Side-chain substitutions in a minibinder against a DinB family protein

An arginine in a loop, directly beside a leucine, was the most distinctive residue of this site, placing a positive charge next to a hydrophobic side chain. The target was a DinB family protein from Acidobacteriota, possibly a single domain of it, and the binder was a helical miniprotein of 74 residues.

Target sequence: MKTLVDSFDRQFSALHQRSFEFVKLIPNEKLFWKPRQLNRTFATFSCGEYILRSAGKVEQTFGGITTRLWDDPFEWTLPEELSTVNSILKYLAEVEETRRQGLSLITTDEDLQREMPAPEKLKTIFEILLDTIARAEHFQGRAFATFQMFSDEKLPRI

Starting binder sequence: RNVELIYLVRAYVLKGFRYGSYSAFPEDFAEIMELAEEKLSEEDFAEFSELMERLRDDEHTDADLDRMAEILRR

Every structure and effect described here was computed rather than measured.

In the starting model, binder helix 1 lay along target residues including T66, T67 and L69, while binder helix 4 met the loop arginine, R68. Each variant was built on and compared with the template, meaning the best design up to that point.

The first variant combined V3Y, L14R, G16A and F17L, and the predicted consequence was greatly weakened binding. In helix 1 of the template, V3 had rested on target W76, L14 on target T66 and T67, and F17 on target T66, Q101 and L105, while G16 had no steady contact. The variant could not be placed reliably, so its contacts were unknown and no single substitution could be blamed.

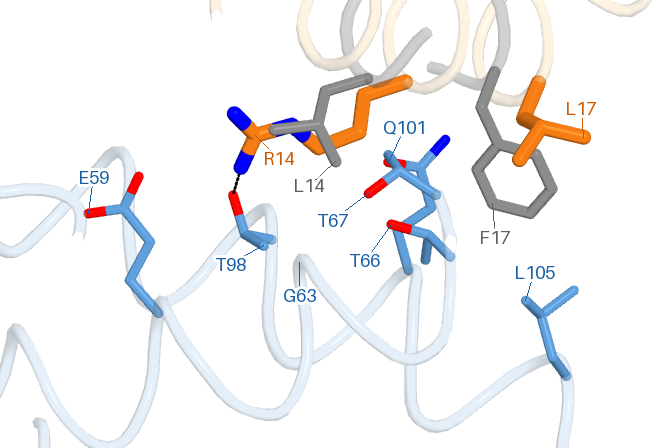
L14R and F17L near target T66, T67, Q101 and L105, with old side chains gray, new ones orange and target residues blue. Throughout, dashed lines are the polar contacts of just the one model drawn; a bond that most other predictions lack is treated as absent in the text.

The binder with V9Y, L14R, F17R and D28L was a far weaker predicted hit than the template. Binder V9 had leaned on target L69, whereas D28 in helix 2 had no steady partner. No dependable pose emerged. Placing arginines at two hydrophobic contact positions may have been costly, since charged groups resist losing their surrounding water.

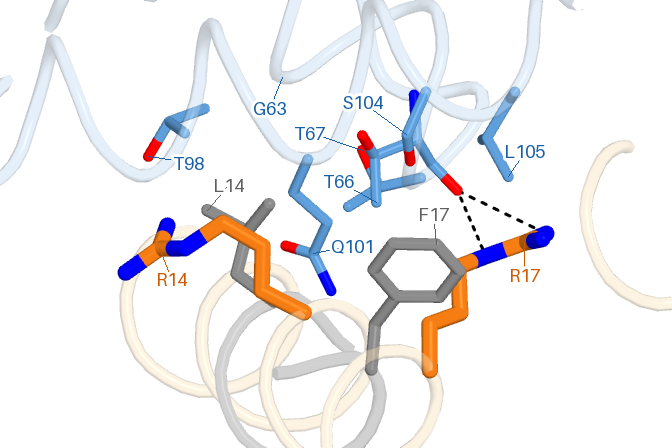
L14R and F17R near target T66, T67, Q101 and L105.

Introducing V13L, L14R and D66E sharply decreased the computed affinity and left the binding geometry uncertain. Binder V13 had sat against target T67, and binder D66 had formed a salt bridge with target R68. V13L and D66E were chemically conservative, which made the recurring L14R a suspect, though an unproven one.

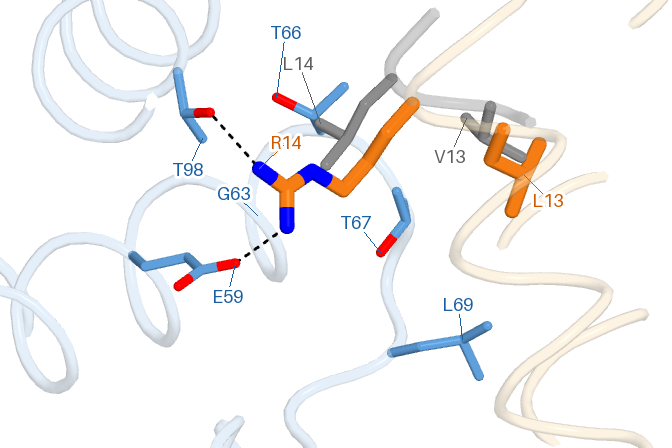
L14R and V13L beside target T66, T67 and L69.

The modelled effect of L65F on binding was about neutral. This leucine in binder helix 4 had only grazed target T66, T67 and R68, and the phenylalanine settled against R68. However, binder D62 lost its salt bridge to that arginine, and binder R18 lost its hydrogen bond to target T98. The gain and losses may have cancelled, and the template was kept.

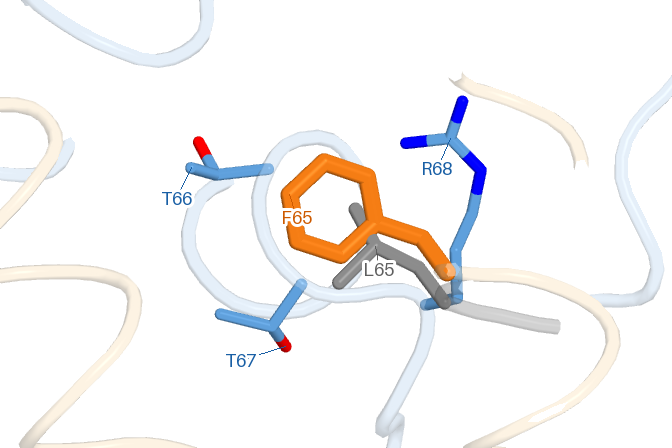
L65F next to target T66, T67 and R68.

With D62K introduced, the predicted affinity fell steeply. The aspartate in binder helix 4 had lain against target R68 and paired with its charge. Although the variant had no trustworthy pose, the likely explanation was that lysine replaced an attraction with repulsion between positive groups.

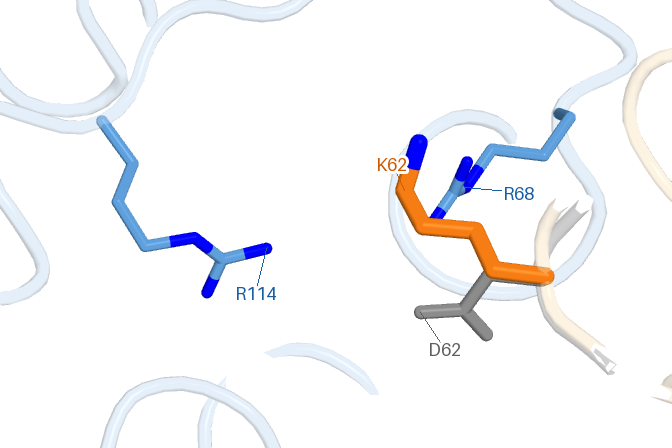
D62K, overlaid on the template's pose, near target R68 and R114.

The computed consequence of V3A, R10K, L65K and D66L was much weaker binding, with no clear placement on the target. Binder R10 had formed a salt bridge with target E59, hydrogen-bonded to the backbone of target E59 and L69, and pressed against target G63, T67 and L69. Lysine kept the charge but lacked arginine's flat, branched array of hydrogen-bond donors. The helix 4 substitutions also removed an acid and added a positive charge near target R68, so either region could have been responsible.

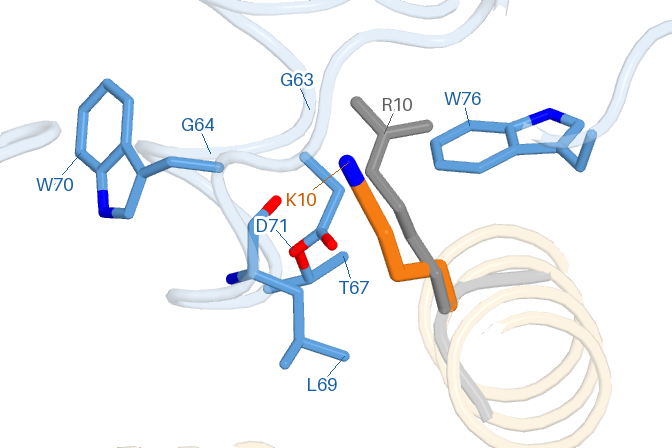
R10K, overlaid on the template's pose, near target G63, T67 and L69.

Carrying V13F, L14R, L65K and D66T, the binder was predicted to be a much weaker hit than the template. Its contacts could not be assigned. Extra bulk by target T67, new positive charges and the removal of an acidic partner for target R68 were all plausible causes.

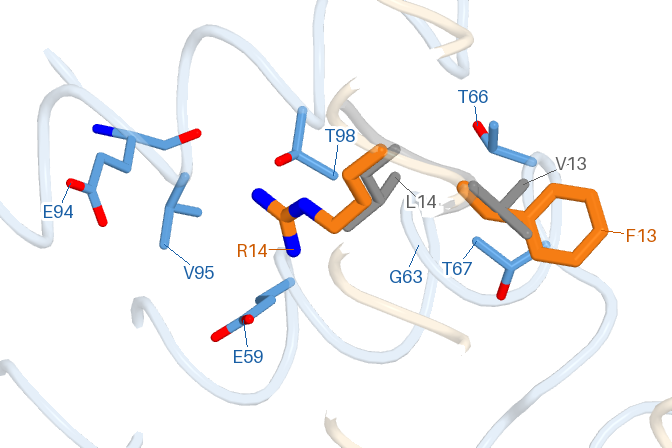
L14R and V13F, overlaid on the template's pose, beside target T66 and T67.

Introducing R10T alone greatly decreased the expected affinity, and no credible pose remained. Threonine, short and uncharged, presumably could neither pair with target E59 nor span the backbone groups that arginine had reached. This variant showed that binder position 10 mattered in its own right.

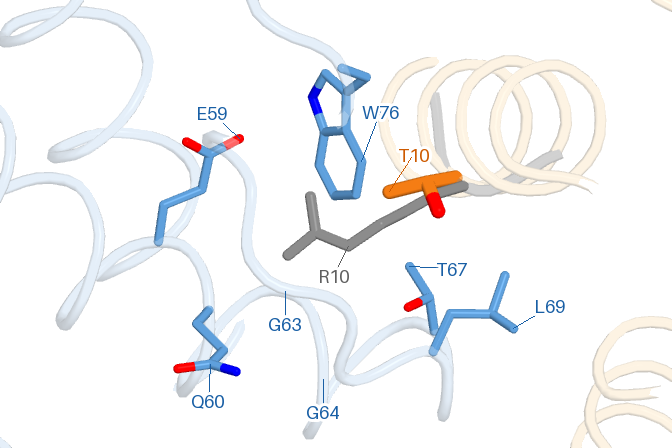
R10T, overlaid on the template's pose, near target E59, G63, T67 and L69.

The effect of F17A on predicted binding was favorable. The ring in binder helix 1 had covered target T66, Q101 and L105, whereas alanine merely brushed T66 and Q101. Binder R18 also stopped resting on target Q101. These losses did not explain the gain, although a large ring may have fitted poorly on this partly polar surface. The variant became the template.

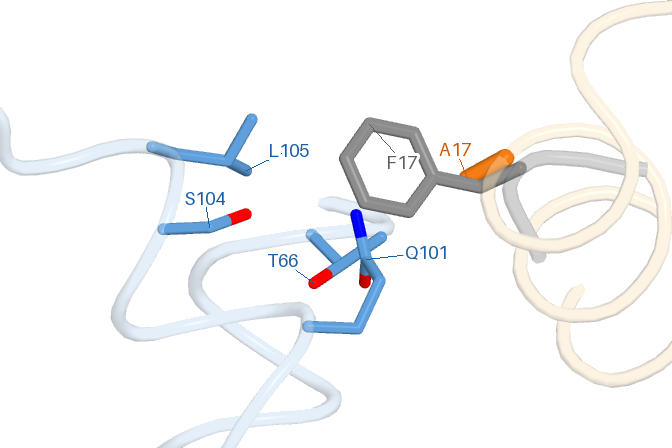
F17A facing target T66, Q101 and L105.

With A11T, V13I and E70I introduced, the computed affinity rose. Binder V13 had contacted target T67, and isoleucine, one carbon larger, reached target T66 as well. Binder positions 11 and 70 had no steady target contact before or after, and binder A69 lost its contact with target L69. Threonine offers a methyl group for hydrophobic packing, so a snugger fit at position 13 was plausible, but V13I was not tested alone. All three substitutions were carried forward.

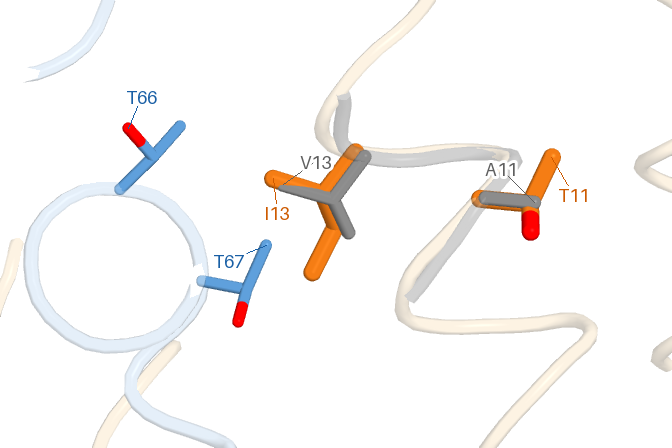
V13I and A11T, shown with target T66 and T67.

The predicted consequence of D28E, E37R, M68I and R73N was strengthened binding. None of the original residues, in binder helices 2 and 4, had touched the target steadily, and afterward only N73 came close, skimming target L69. A salt bridge from binder R1 to target E75 disappeared, as did the packing of binder D62 and L65 against target R68. The contacts offered no explanation for the improvement. All four substitutions joined the template.

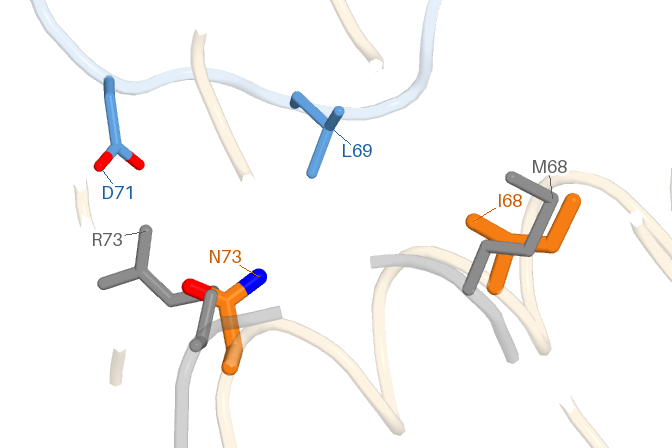
R73N and M68I, shown with target L69 and D71.

The binder with R10E was a far weaker modelled hit than this template and had no well-defined pose. Glutamate could not donate arginine's hydrogen bonds to the target backbone, and it was probably repelled by target E59, the former salt-bridge partner.

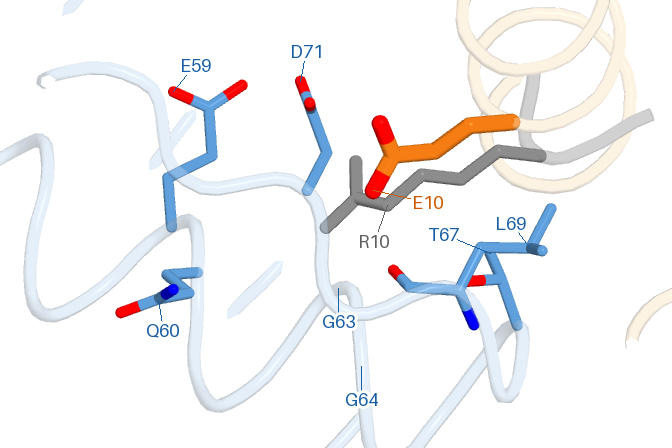
R10E near target E59, G63, T67 and L69.

Introducing R10Y, L14Q and D62Y decreased the predicted affinity by a wide margin. Binder Y10 lay against target G63, T67, L69 and W76, but lacked the arginine's salt bridge and backbone hydrogen bonds. Binder Y62 touched target R68 without a charge pairing, and binder Q14 kept target T67 but lost T66. Elsewhere, binder R1 regained target E75, and binder L65 returned to target R68 as binder A69 left it. The pattern suggested that aromatic packing could not replace the polar interactions, though the individual effects were not separable.

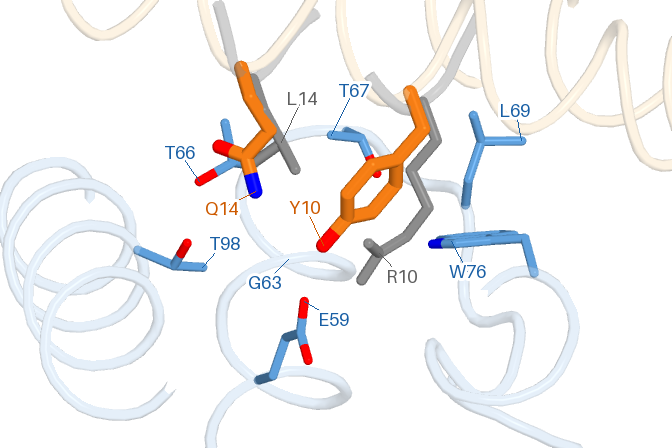
R10Y and L14Q near target E59, T66, T67, L69 and W76.

The computed effect of R18F on binding was strongly detrimental. In the template, this helix 1 arginine formed a salt bridge with target E94, lay along target E97 and hydrogen-bonded to target T98. Phenylalanine retained only the contact with E97. This acidic stretch of the target apparently called for a positive, hydrogen-bonding partner.

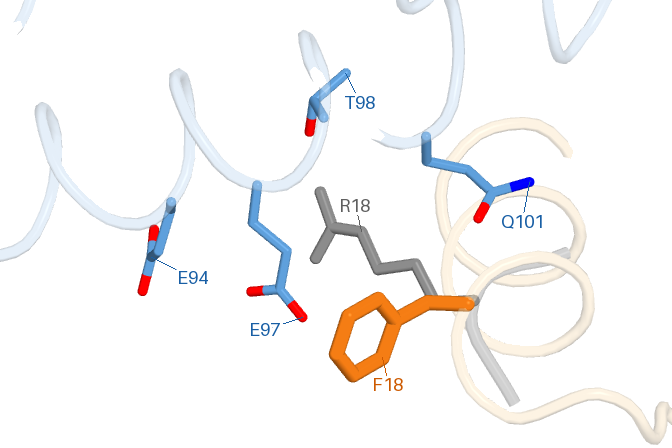
R18F facing target E94, E97 and T98.

With V9F, I13R and A17R introduced, the expected affinity fell sharply. The template residues had fitted against target L69, T67 and Q101, respectively. All three replacements were larger and may have crowded the contact face of helix 1, but there was no reliable pose to confirm this.

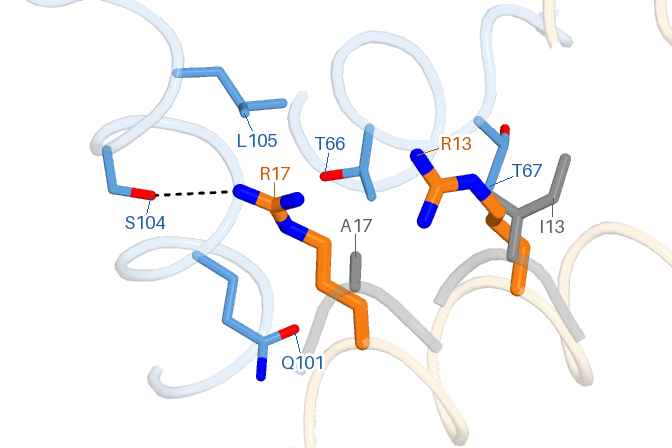
A17R and I13R near target T66, T67 and Q101.

For L14R, A17R and R18K together, the modelled consequence was severely weakened binding, with the geometry unresolved. Arginines replaced nonpolar residues facing target T66, T67 and Q101, and lysine may not have reproduced the bonds from binder R18 to target E94 and T98. Every variant containing L14R had fared badly, but always with other substitutions present.

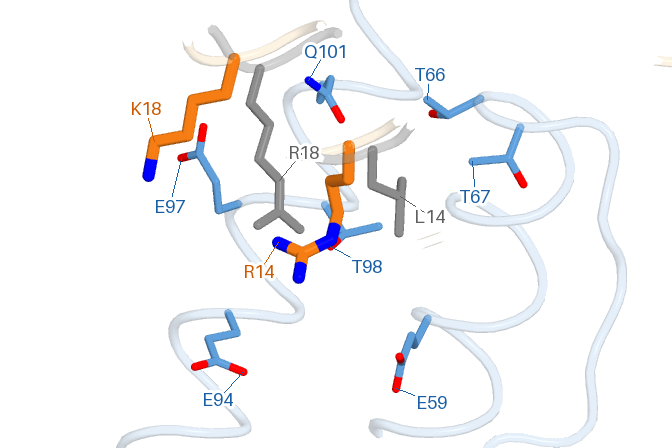
L14R and R18K near target T66, T67, E94 and T98.

The binder with N73F was a weaker predicted hit than the template. In helix 4, phenylalanine made fuller contact with target L69 than asparagine had, and binder D62 regained its packing against target R68. However, binder I6 lost contact with target L69. The ring may have gained its place at the expense of a better existing fit.

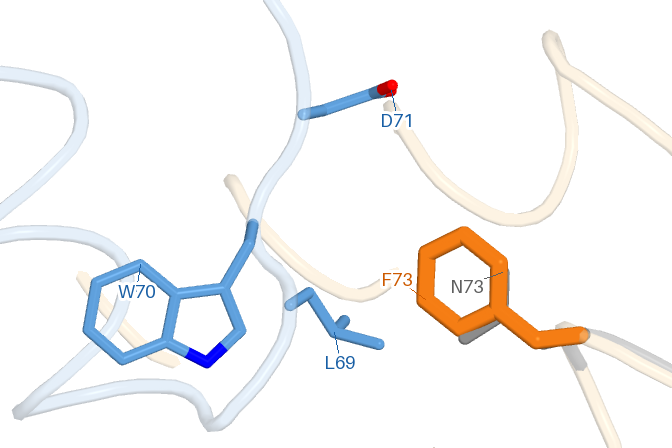
N73F beside target L69, W70 and D71.

Introducing R10N, L14T, A17L and D66Y greatly decreased the computed affinity and gave no convincing pose. The substitutions removed charged partners of target E59 and R68, shortened the side chain over target T66 and T67, and added bulk by target Q101. Any of these could have contributed.

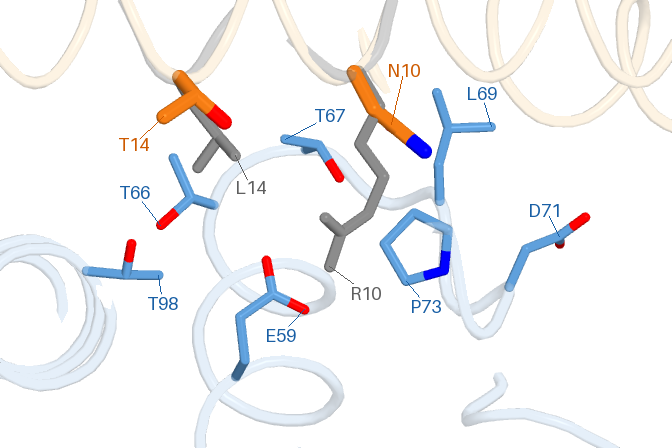
R10N and L14T, overlaid on the template's pose, near target E59, T66, T67 and L69.

The best design overall was therefore the eleventh variant, which carried A11T, V13I, F17A, D28E, E37R, M68I, E70I and R73N. Its predicted binding was far better than that of the starting design, and its interface was modelled with confidence.

Final binder sequence: RNVELIYLVRTYILKGARYGSYSAFPEEFAEIMELAREKLSEEDFAEFSELMERLRDDEHTDADLDRIAIILNR

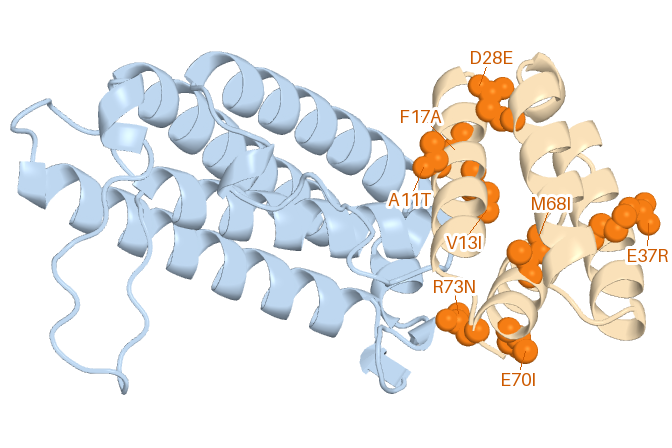
The final complex, with the target pale blue, the binder pale orange and side chains that differ from the start as orange spheres.

The predictions favored a binder that matched this target's charges. In binder helix 1, that meant R10 for target E59 and the nearby backbone, and R18 for target E94 and T98. In binder helix 4, it meant D62 and D66 for target R68. Single substitutions supported positions 10, 18 and 62, whereas position 66 was changed only in combinations.

Between these charged anchors, the favored side chains were aliphatic: binder I13 and L14 over the target threonines T66 and T67, and binder I6, V9, A69 and L72 around target L69. Alanine was preferred to phenylalanine at binder position 17. The predictions argued against reversing or removing the anchoring charges and, less conclusively, against arginine at binder positions 13, 14 and 17. They also gave no reason to add aromatic bulk for the sake of contact, since phenylalanine brought no gain at binder position 65 and a loss at position 73.